# Shaping a minibinder against the ribosomal silencing factor RsfS

The target was RsfS from the Terrabacteria group, a bacterial protein that keeps the large and small ribosomal subunits from joining. The site combined a largely hydrophobic patch of strands with neighboring loops and a helical stretch rich in aromatic side chains. All structures and binding outcomes described here came from computer prediction, and none was measured in the laboratory.

Target sequence: MSNLSIKDLALLAADTADDKKAEAIDVLDVQGLTVIADYFVICSANSDKQVRAVARAIEDKLAAKGIEPQRMAGMNDAKWVLIDYADVIVHVFKKSEREYYDLERLWSDAEKILRQDEEKVEEN

Starting binder sequence: MSFEEKLEKFRKMVRKVLEKGVSEQYLNILKIYAGIFIVKNGGSEEELKELLKEIEEIYEEFKNQ

The predicted pose of the binder on its target:
Amino acid sequence: MSNLSIKDLALLAADTADDKKAEAIDVLDVQGLTVIADYFVICSANSDKQVRAVARAIEDKLAAKGIEPQRMAGMNDAKWVLIDYADVIVHVFKKSEREYYDLERLWSDAEKILRQDEEKVEEN
Amino acid sequence: MSFEEKLEKFRKMVRKVLEKGVSEQYLNILKIYAGIFIVKNGGSEEELKELLKEIEEIYEEFKNQ
């Protein structure tokens, strides 16, 4: 049963990116700042292959919960992959592409939703 | 909300973004967002081309300030 809130969807995507060793992972609340989404998930990876792996892992994890993207762009080039989950938009950048470094500044008015990496290990 | 109302809000977002900084990176991000916006709202390829041109015009306006 897929009962994820929009925020929990964004956090799951971010956690999945982290599992794949993506870097600089941020979840931004952009409600009221744009009409295209409620949350952005932003992260980077060091190579085309890792960018594709991170994006694929997110897609697979959410598909396991019955959640499919509306669209996905940039997989062939793997410099900037965008995954559209309607109210959540995921951005996976190749670190050498400088657009990532400006995106956080661009949305500096957005609240960052804190992730707790230790939440996955707390059960132990 | 109508397509035109959403489009006007999108234009306002473009301007707010460029108020924070003018760079080719911001322009590229805004063009990607335009694609998402058009597809989500059932817009045509012609409407996308027009929106992209408009974003470039707004960008040049801020660049020249």

The 65-residue binder met the site with two helices. Helix 1 ran past the target's T34, V35, I36, L106 and W107, while helix 2 lay across strand residues including F40, W80, L82, I89 and H91. Each design was made from the best one so far, called the current lead, and compared with it. The starting binder held that role first.

## The center of helix 2 and its surroundings

The first design changed Y to L at position 33. In the middle of helix 2, binder Y33 had packed against the target's I36, F40, H91 and W107 and formed a hydrogen bond with W107. The substitution looked like a step backward for predicted binding and was dropped. No reliable arrangement of the complex emerged. Leucine is hydrophobic, but it probably could not replace the reach, flat ring and hydroxyl of tyrosine.

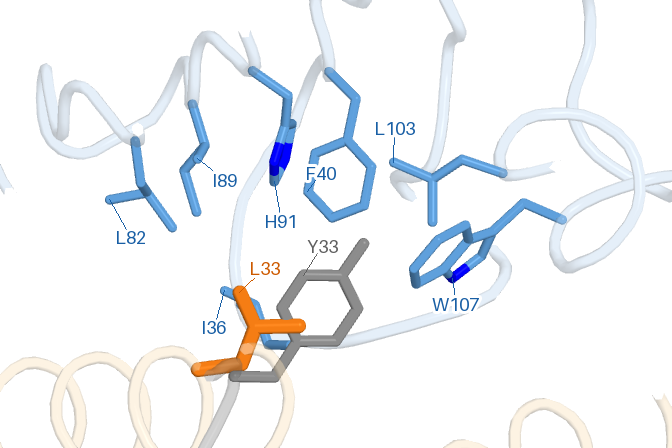
Y to L at position 33 near target I36, F40, H91 and W107, with the old side chain in gray, the new one in orange and target residues in blue. The close-ups each come from a single predicted structure, whose polar contacts are dashed; some don't hold up in repeat predictions, and the text doesn't count them.

The next design combined I to V at position 29 with F to L at position 37, both on helix 2. Binder I29 had rested on target W80 and L106, and binder F37 on target V35 and I36. Predicted binding was about unchanged, and the current lead stayed. Smaller hydrophobic residues may have been tolerated here, although the variant's placement was too uncertain to show what they touched.

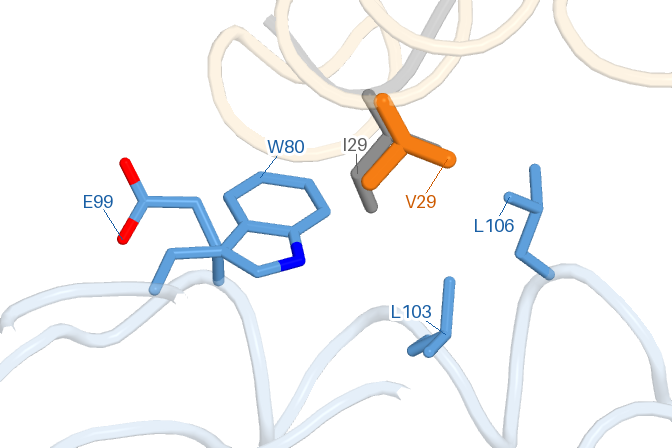
I to V at position 29 near target W80, L103 and L106, with the variant laid onto the earlier design's pose.

K to R at position 20 was then paired with Y to H at position 33. Binder K20, on helix 1, had formed a salt bridge with target D109, while Y33 occupied the aromatic patch by target W107. When binding was modelled, the pair hurt it, and neither was kept. The complex could not be positioned with confidence. Histidine's smaller, more polar ring was a plausible cause, but this design alone could not separate the substitutions.

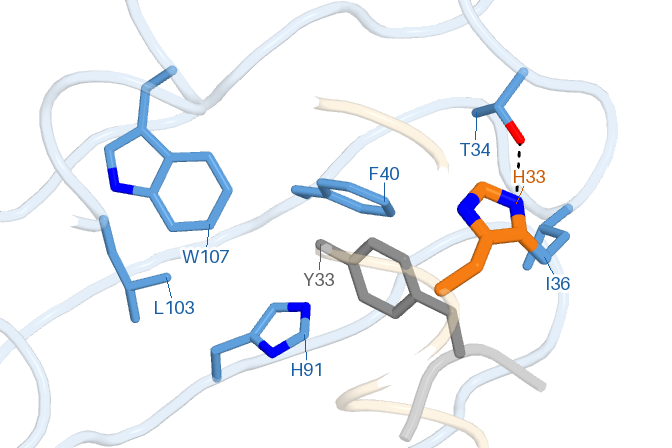
Y to H at position 33 among target I36, F40, H91 and W107.

K to R at position 20 was also made alone, again replacing the lysine that paired with target D109. Against the current lead, the predicted result was roughly a tie, so lysine remained. R20 formed a hydrogen bond to the backbone of target L106 in place of the salt bridge, and binder I36 gained contact with target R71. Either long, basic side chain seemed acceptable, which pointed to histidine as the problem in the preceding design.

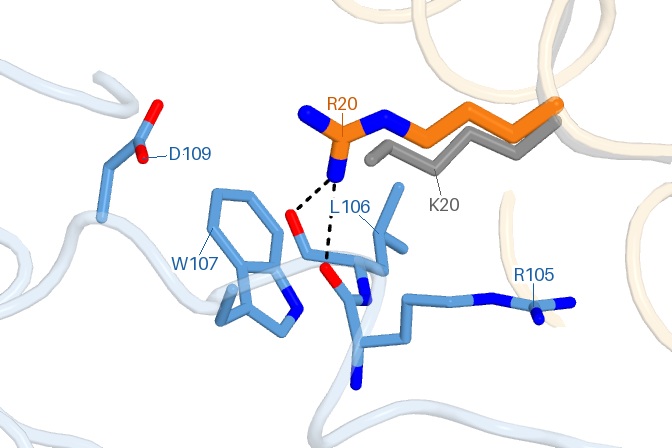
K to R at position 20 beside target R105, L106, W107 and D109, with the old binder laid onto the new pose.

Another design joined Y to A at position 26 with Y to Q at position 33. Binder Y26, early in helix 2, had only grazed target D102, R105 and L106, whereas Y33 sat firmly against target F40 and its neighbors. This variant looked like a setback for predicted binding and was discarded. It yielded no trustworthy pose. Glutamine can form hydrogen bonds but offers no aromatic face, a likely handicap, though the alanine could also have contributed.

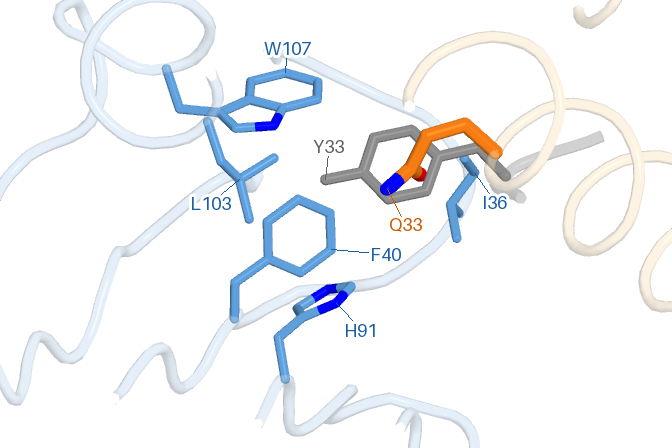
Y to Q at position 33 near target I36, F40, H91 and W107.

Y to I at position 33 came next, removing only the tyrosine that lay against target I36, F40, H91 and W107. Computed binding weakened relative to the current lead, which was retained. Again the binder's position was unresolved. Together with leucine, isoleucine suggested that hydrophobicity alone did not satisfy this patch.

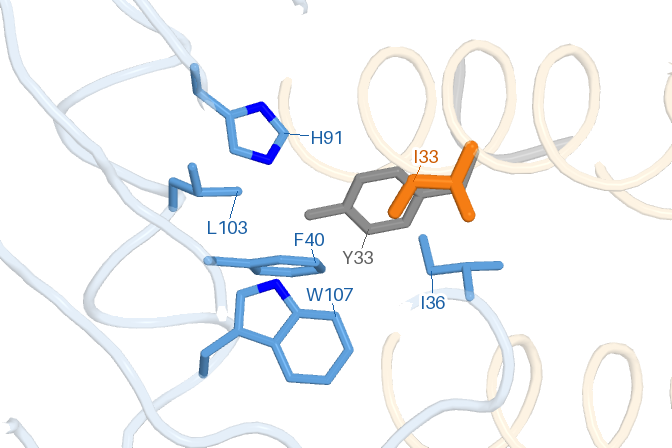
Y to I at position 33 near target I36, F40, H91 and W107, with the variant laid onto the earlier design's pose.

The following design changed F to Y at position 10 and Y to E at position 33. Binder F10, on helix 1, had covered target V35 and I36, next to the surface occupied by Y33. The combination hurt predicted binding and was set aside. No dependable contacts could be assigned. Burying a carboxylate among hydrophobic residues is usually costly, so glutamate was the likelier culprit, but the added hydroxyl at position 10 was never assessed alone.

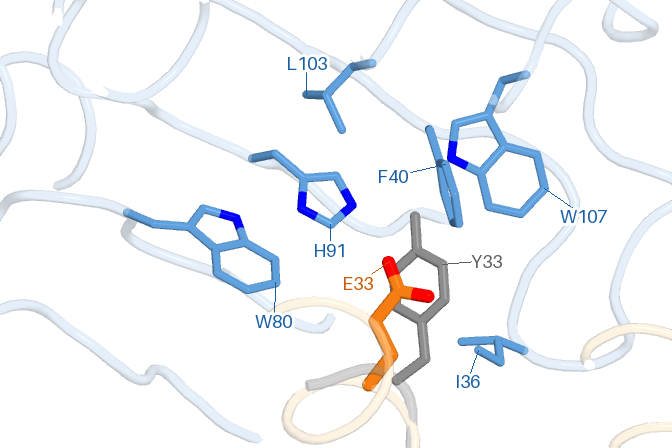
Y to E at position 33 near target F40, W80, H91 and W107.

Y to K at position 26 was then combined with K to Y at position 40. Binder Y26 had lightly brushed target D102, R105 and L106. Farther along helix 2, K40 had formed a salt bridge with target D84 and hydrogen bonds to the backbone of target I36 and A86. The predicted advantage went to the current lead, and both substitutions were dropped. The variant's pose was uncertain. Losing a positive charge beside an acidic part of the target may have mattered, as may losing the ring at position 26.

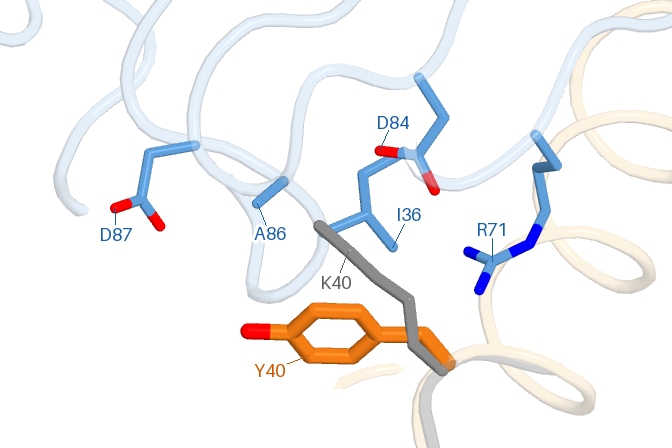
K to Y at position 40 near target I36, D84, A86 and D87, with the variant laid onto the earlier design's pose.

## Helix 2 beside the target's W80 and Y100

The next design changed I to Q at position 32, where the binder's isoleucine had leaned on target W80. This looked like an improvement in predicted binding, and the design became the current lead. Q32 still lay against W80, so the contacts did not explain the gain. Glutamine may suit a partly exposed position, since its methylene groups can cover a ring while its amide remains available to water or polar neighbors.

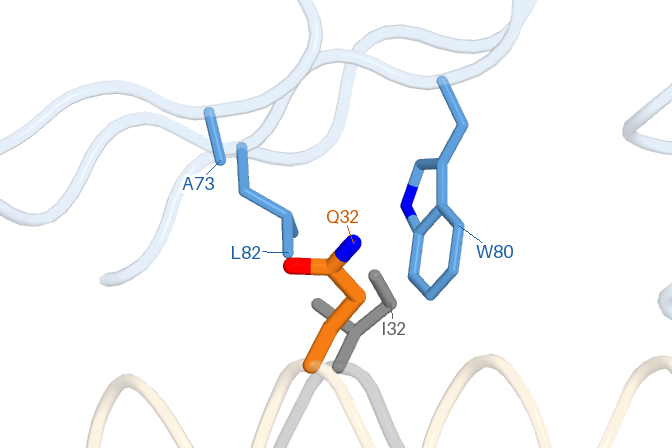
I to Q at position 32 beside target A73, W80 and L82.

On that background, Q to Y at position 25 replaced a glutamine near the start of helix 2 that had touched target Y100. Computed binding improved, and Y25 was carried forward with Q32. The new ring packed against both Y100 and Y101 of the target. A broad aromatic side chain probably covered this pair of tyrosines better than a slender amide could.

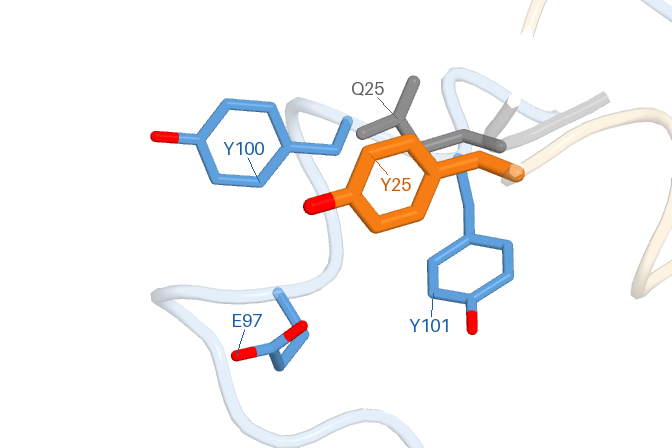
Q to Y at position 25 beside target E97, Y100 and Y101.

## Helix 2 across the target's strands

Adjacent substitutions followed: G to V at position 35 and I to V at position 36. Binder G35 had scarcely reached target R71, while binder I36 had sat against the target's own I36, L82, D84 and I89. Together they helped predicted binding by a large margin, and both entered the current lead.

Binder V35 now packed against target R71, and binder V36 kept the isoleucine's partners. Elsewhere, binder Y26 gained packing and a hydrogen bond with target D102, and Y33 reached target L82. Binder M13 lost contact with target T34, as did I29 with target L106. Adding bulk at one position while trimming the next may have let the helix settle differently, though this design could not divide the credit.

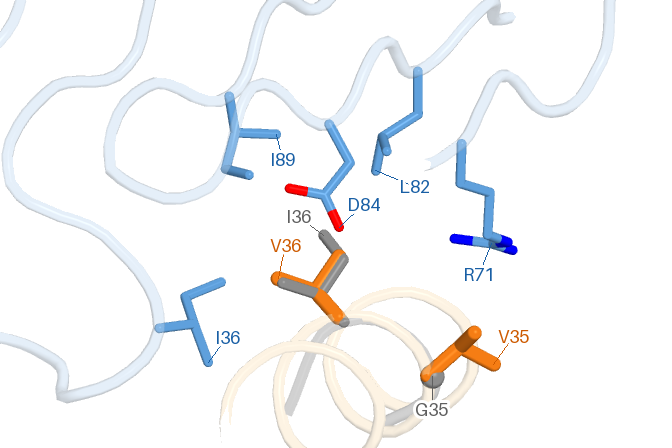
G to V at position 35 and I to V at position 36 against target I36, R71, L82, D84 and I89.

## Along helix 2, between the target's Y100 and Q70

Y to Q at position 25 put glutamine back where the binder's tyrosine had covered target Y100 and Y101. The predicted comparison favored the current lead, so tyrosine stayed. Q25 touched the same target rings, but neighboring binder Y26 lost its packing and hydrogen bond with target D102. The ring at position 25 may therefore have helped seat this end of the helix, besides supplying surface of its own.

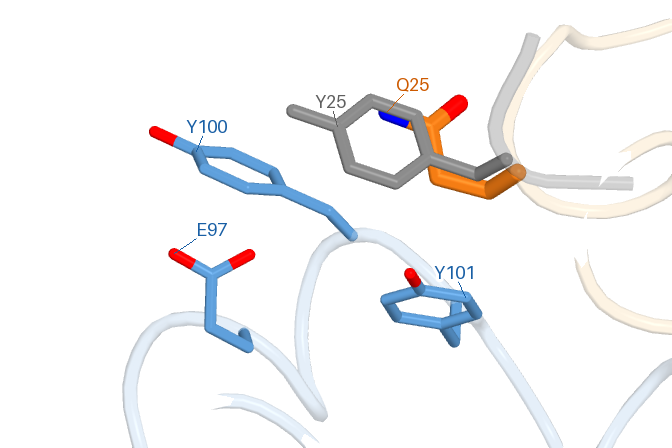
Y to Q at position 25 near target E97, Y100 and Y101.

V to S at position 35 replaced the binder valine that rested on target R71. This looked like a loss for predicted binding and was not kept. S35 made only glancing contact with R71, and binder Y26 again let go of target D102. Serine, like the original glycine, probably had too little nonpolar bulk to pack against the long arginine side chain.

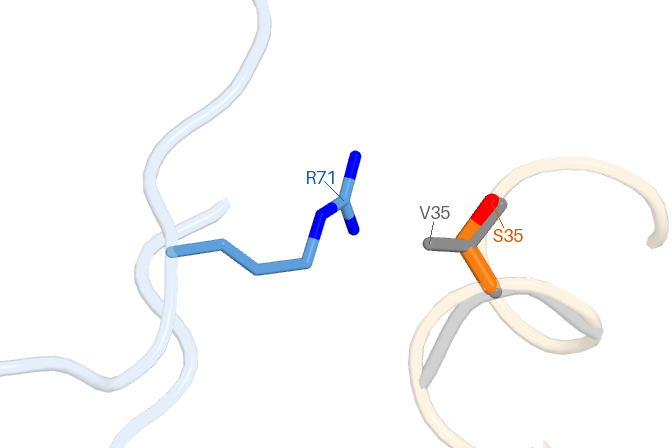
V to S at position 35 beside target R71.

The next design combined Y to D at position 26 with V to T at position 39. In the current lead, binder Y26 had packed on target D102 and L106 and hydrogen-bonded to D102, while binder V39 lay against target Q70. Computed binding weakened, and the pair was dropped.

D26 formed a salt bridge with target R105, and T39 still touched Q70. Binder M13 regained target T34, but K20 no longer packed against target L106. An exposed salt bridge may have been poor compensation for the tyrosine's contacts, although the more polar residue at position 39 could have shared the blame.

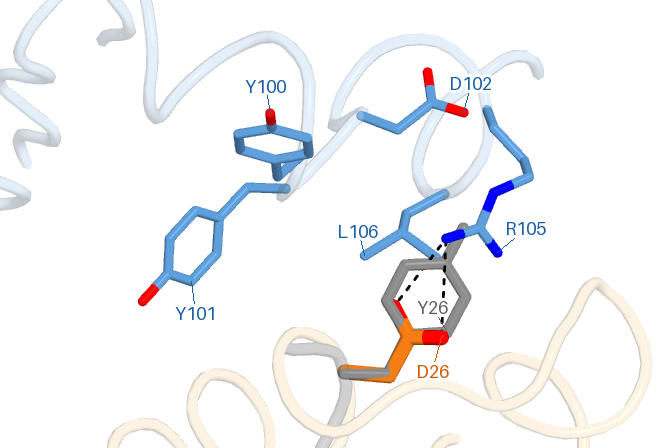
Y to D at position 26 near target D102, R105 and L106.

Y to K at position 26 was then joined with V to A at position 39, again removing the binder's tyrosine from target D102 and L106 and its valine from target Q70. The pair greatly hurt predicted binding, and the current lead stood. K26 only skimmed target Y101, and A39 hardly reached target R71. Binder K20 also lost its packing on target L106 and its hydrogen bonds to the backbone of R105 and L106. Reduced packing at both ends of helix 2 plausibly loosened the wider interface, but neither substitution was isolated.

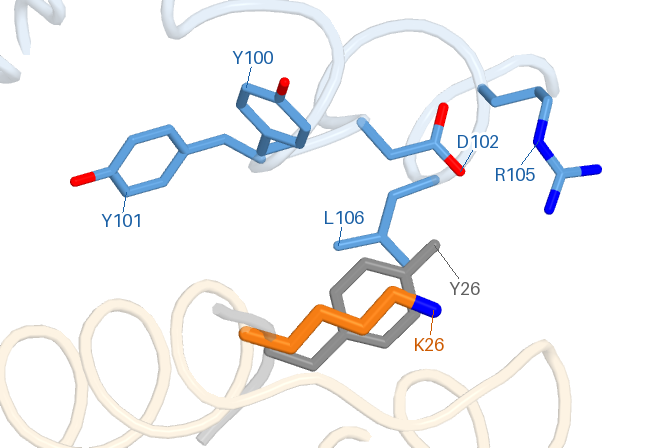
Y to K at position 26 near target Y101, D102, R105 and L106.

V to I at position 36 restored the original isoleucine where the binder's valine had met target I36, L82, D84 and I89. The predicted advantage lay with the current lead, and valine remained. Isoleucine touched the same residues, yet binder Y26 lost its hydrogen bond to target D102. Binder Y33 left target L82 and exchanged its hydrogen bond with target H91 for packing alone. The extra carbon may have shifted the helix. At least alongside binder V35, the smaller residue at position 36 appeared to make its own contribution.

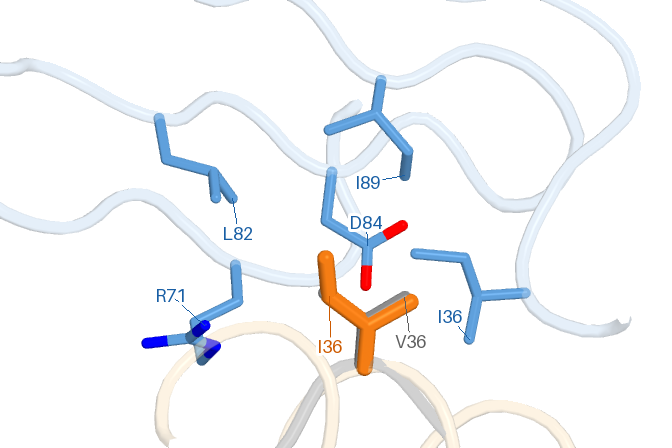
V to I at position 36 among target I36, L82, D84 and I89.

Y to E at position 25 placed an acid where the binder's ring had lain against target Y100 and Y101. This looked like a large step backward for predicted binding and was discarded. E25 kept no consistent contact with the target. Like glutamine it lacked a ring, and its charge probably made matters worse by favoring water and perhaps repelling the nearby target E97.

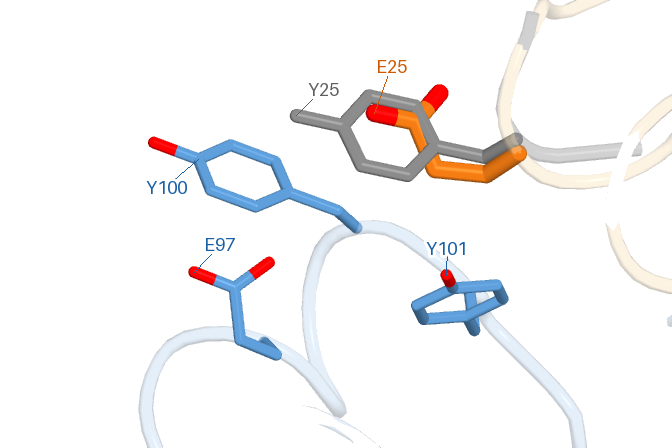
Y to E at position 25 near target E97, Y100 and Y101.

## The interface as a whole

The best design overall carried Q to Y at position 25, I to Q at position 32, G to V at position 35 and I to V at position 36. It was predicted to bind far better than the starting binder, and its interface was modelled with confidence. In this complex, binder Q32 also formed a hydrogen bond with target R71, a possible benefit of its amide.

Final binder sequence: MSFEEKLEKFRKMVRKVLEKGVSEYYLNILKQYAVVFIVKNGGSEEELKELLKEIEEIYEEFKNQ

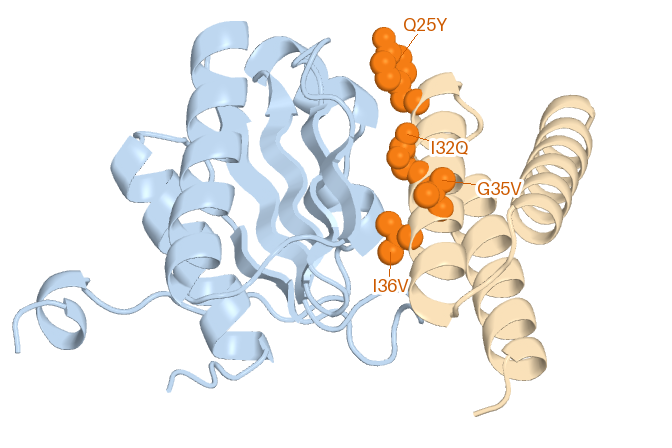
The whole final complex, with the target in pale blue, the binder in pale orange and the side chains that differ from the start as orange spheres.

The predictions favored a binder whose interface rested mainly on helix 2. They favored tyrosine at position 33, packed against target I36, F40, L82 and W107 and hydrogen-bonded to H91, and tyrosine at position 25 over target Y100 and Y101. Across the strands, they preferred glutamine at position 32 beside target W80, valine at position 35 against target R71, and a compact valine at position 36 against target L82 and I89. Binder Y26, V39 and K40 also seemed worth keeping, though they were only ever replaced in combination. Helix 1 added hydrophobic cover through F10, M13 and V17, with lysine or arginine about equally acceptable at position 20 in the starting background.

The predictions argued against aliphatic or smaller polar replacements at position 33, against glutamine and especially glutamate at position 25, and against too little bulk at position 35 or too much at position 36. They also disfavored both designs that combined a charge at position 26 with a smaller or more polar residue at position 39.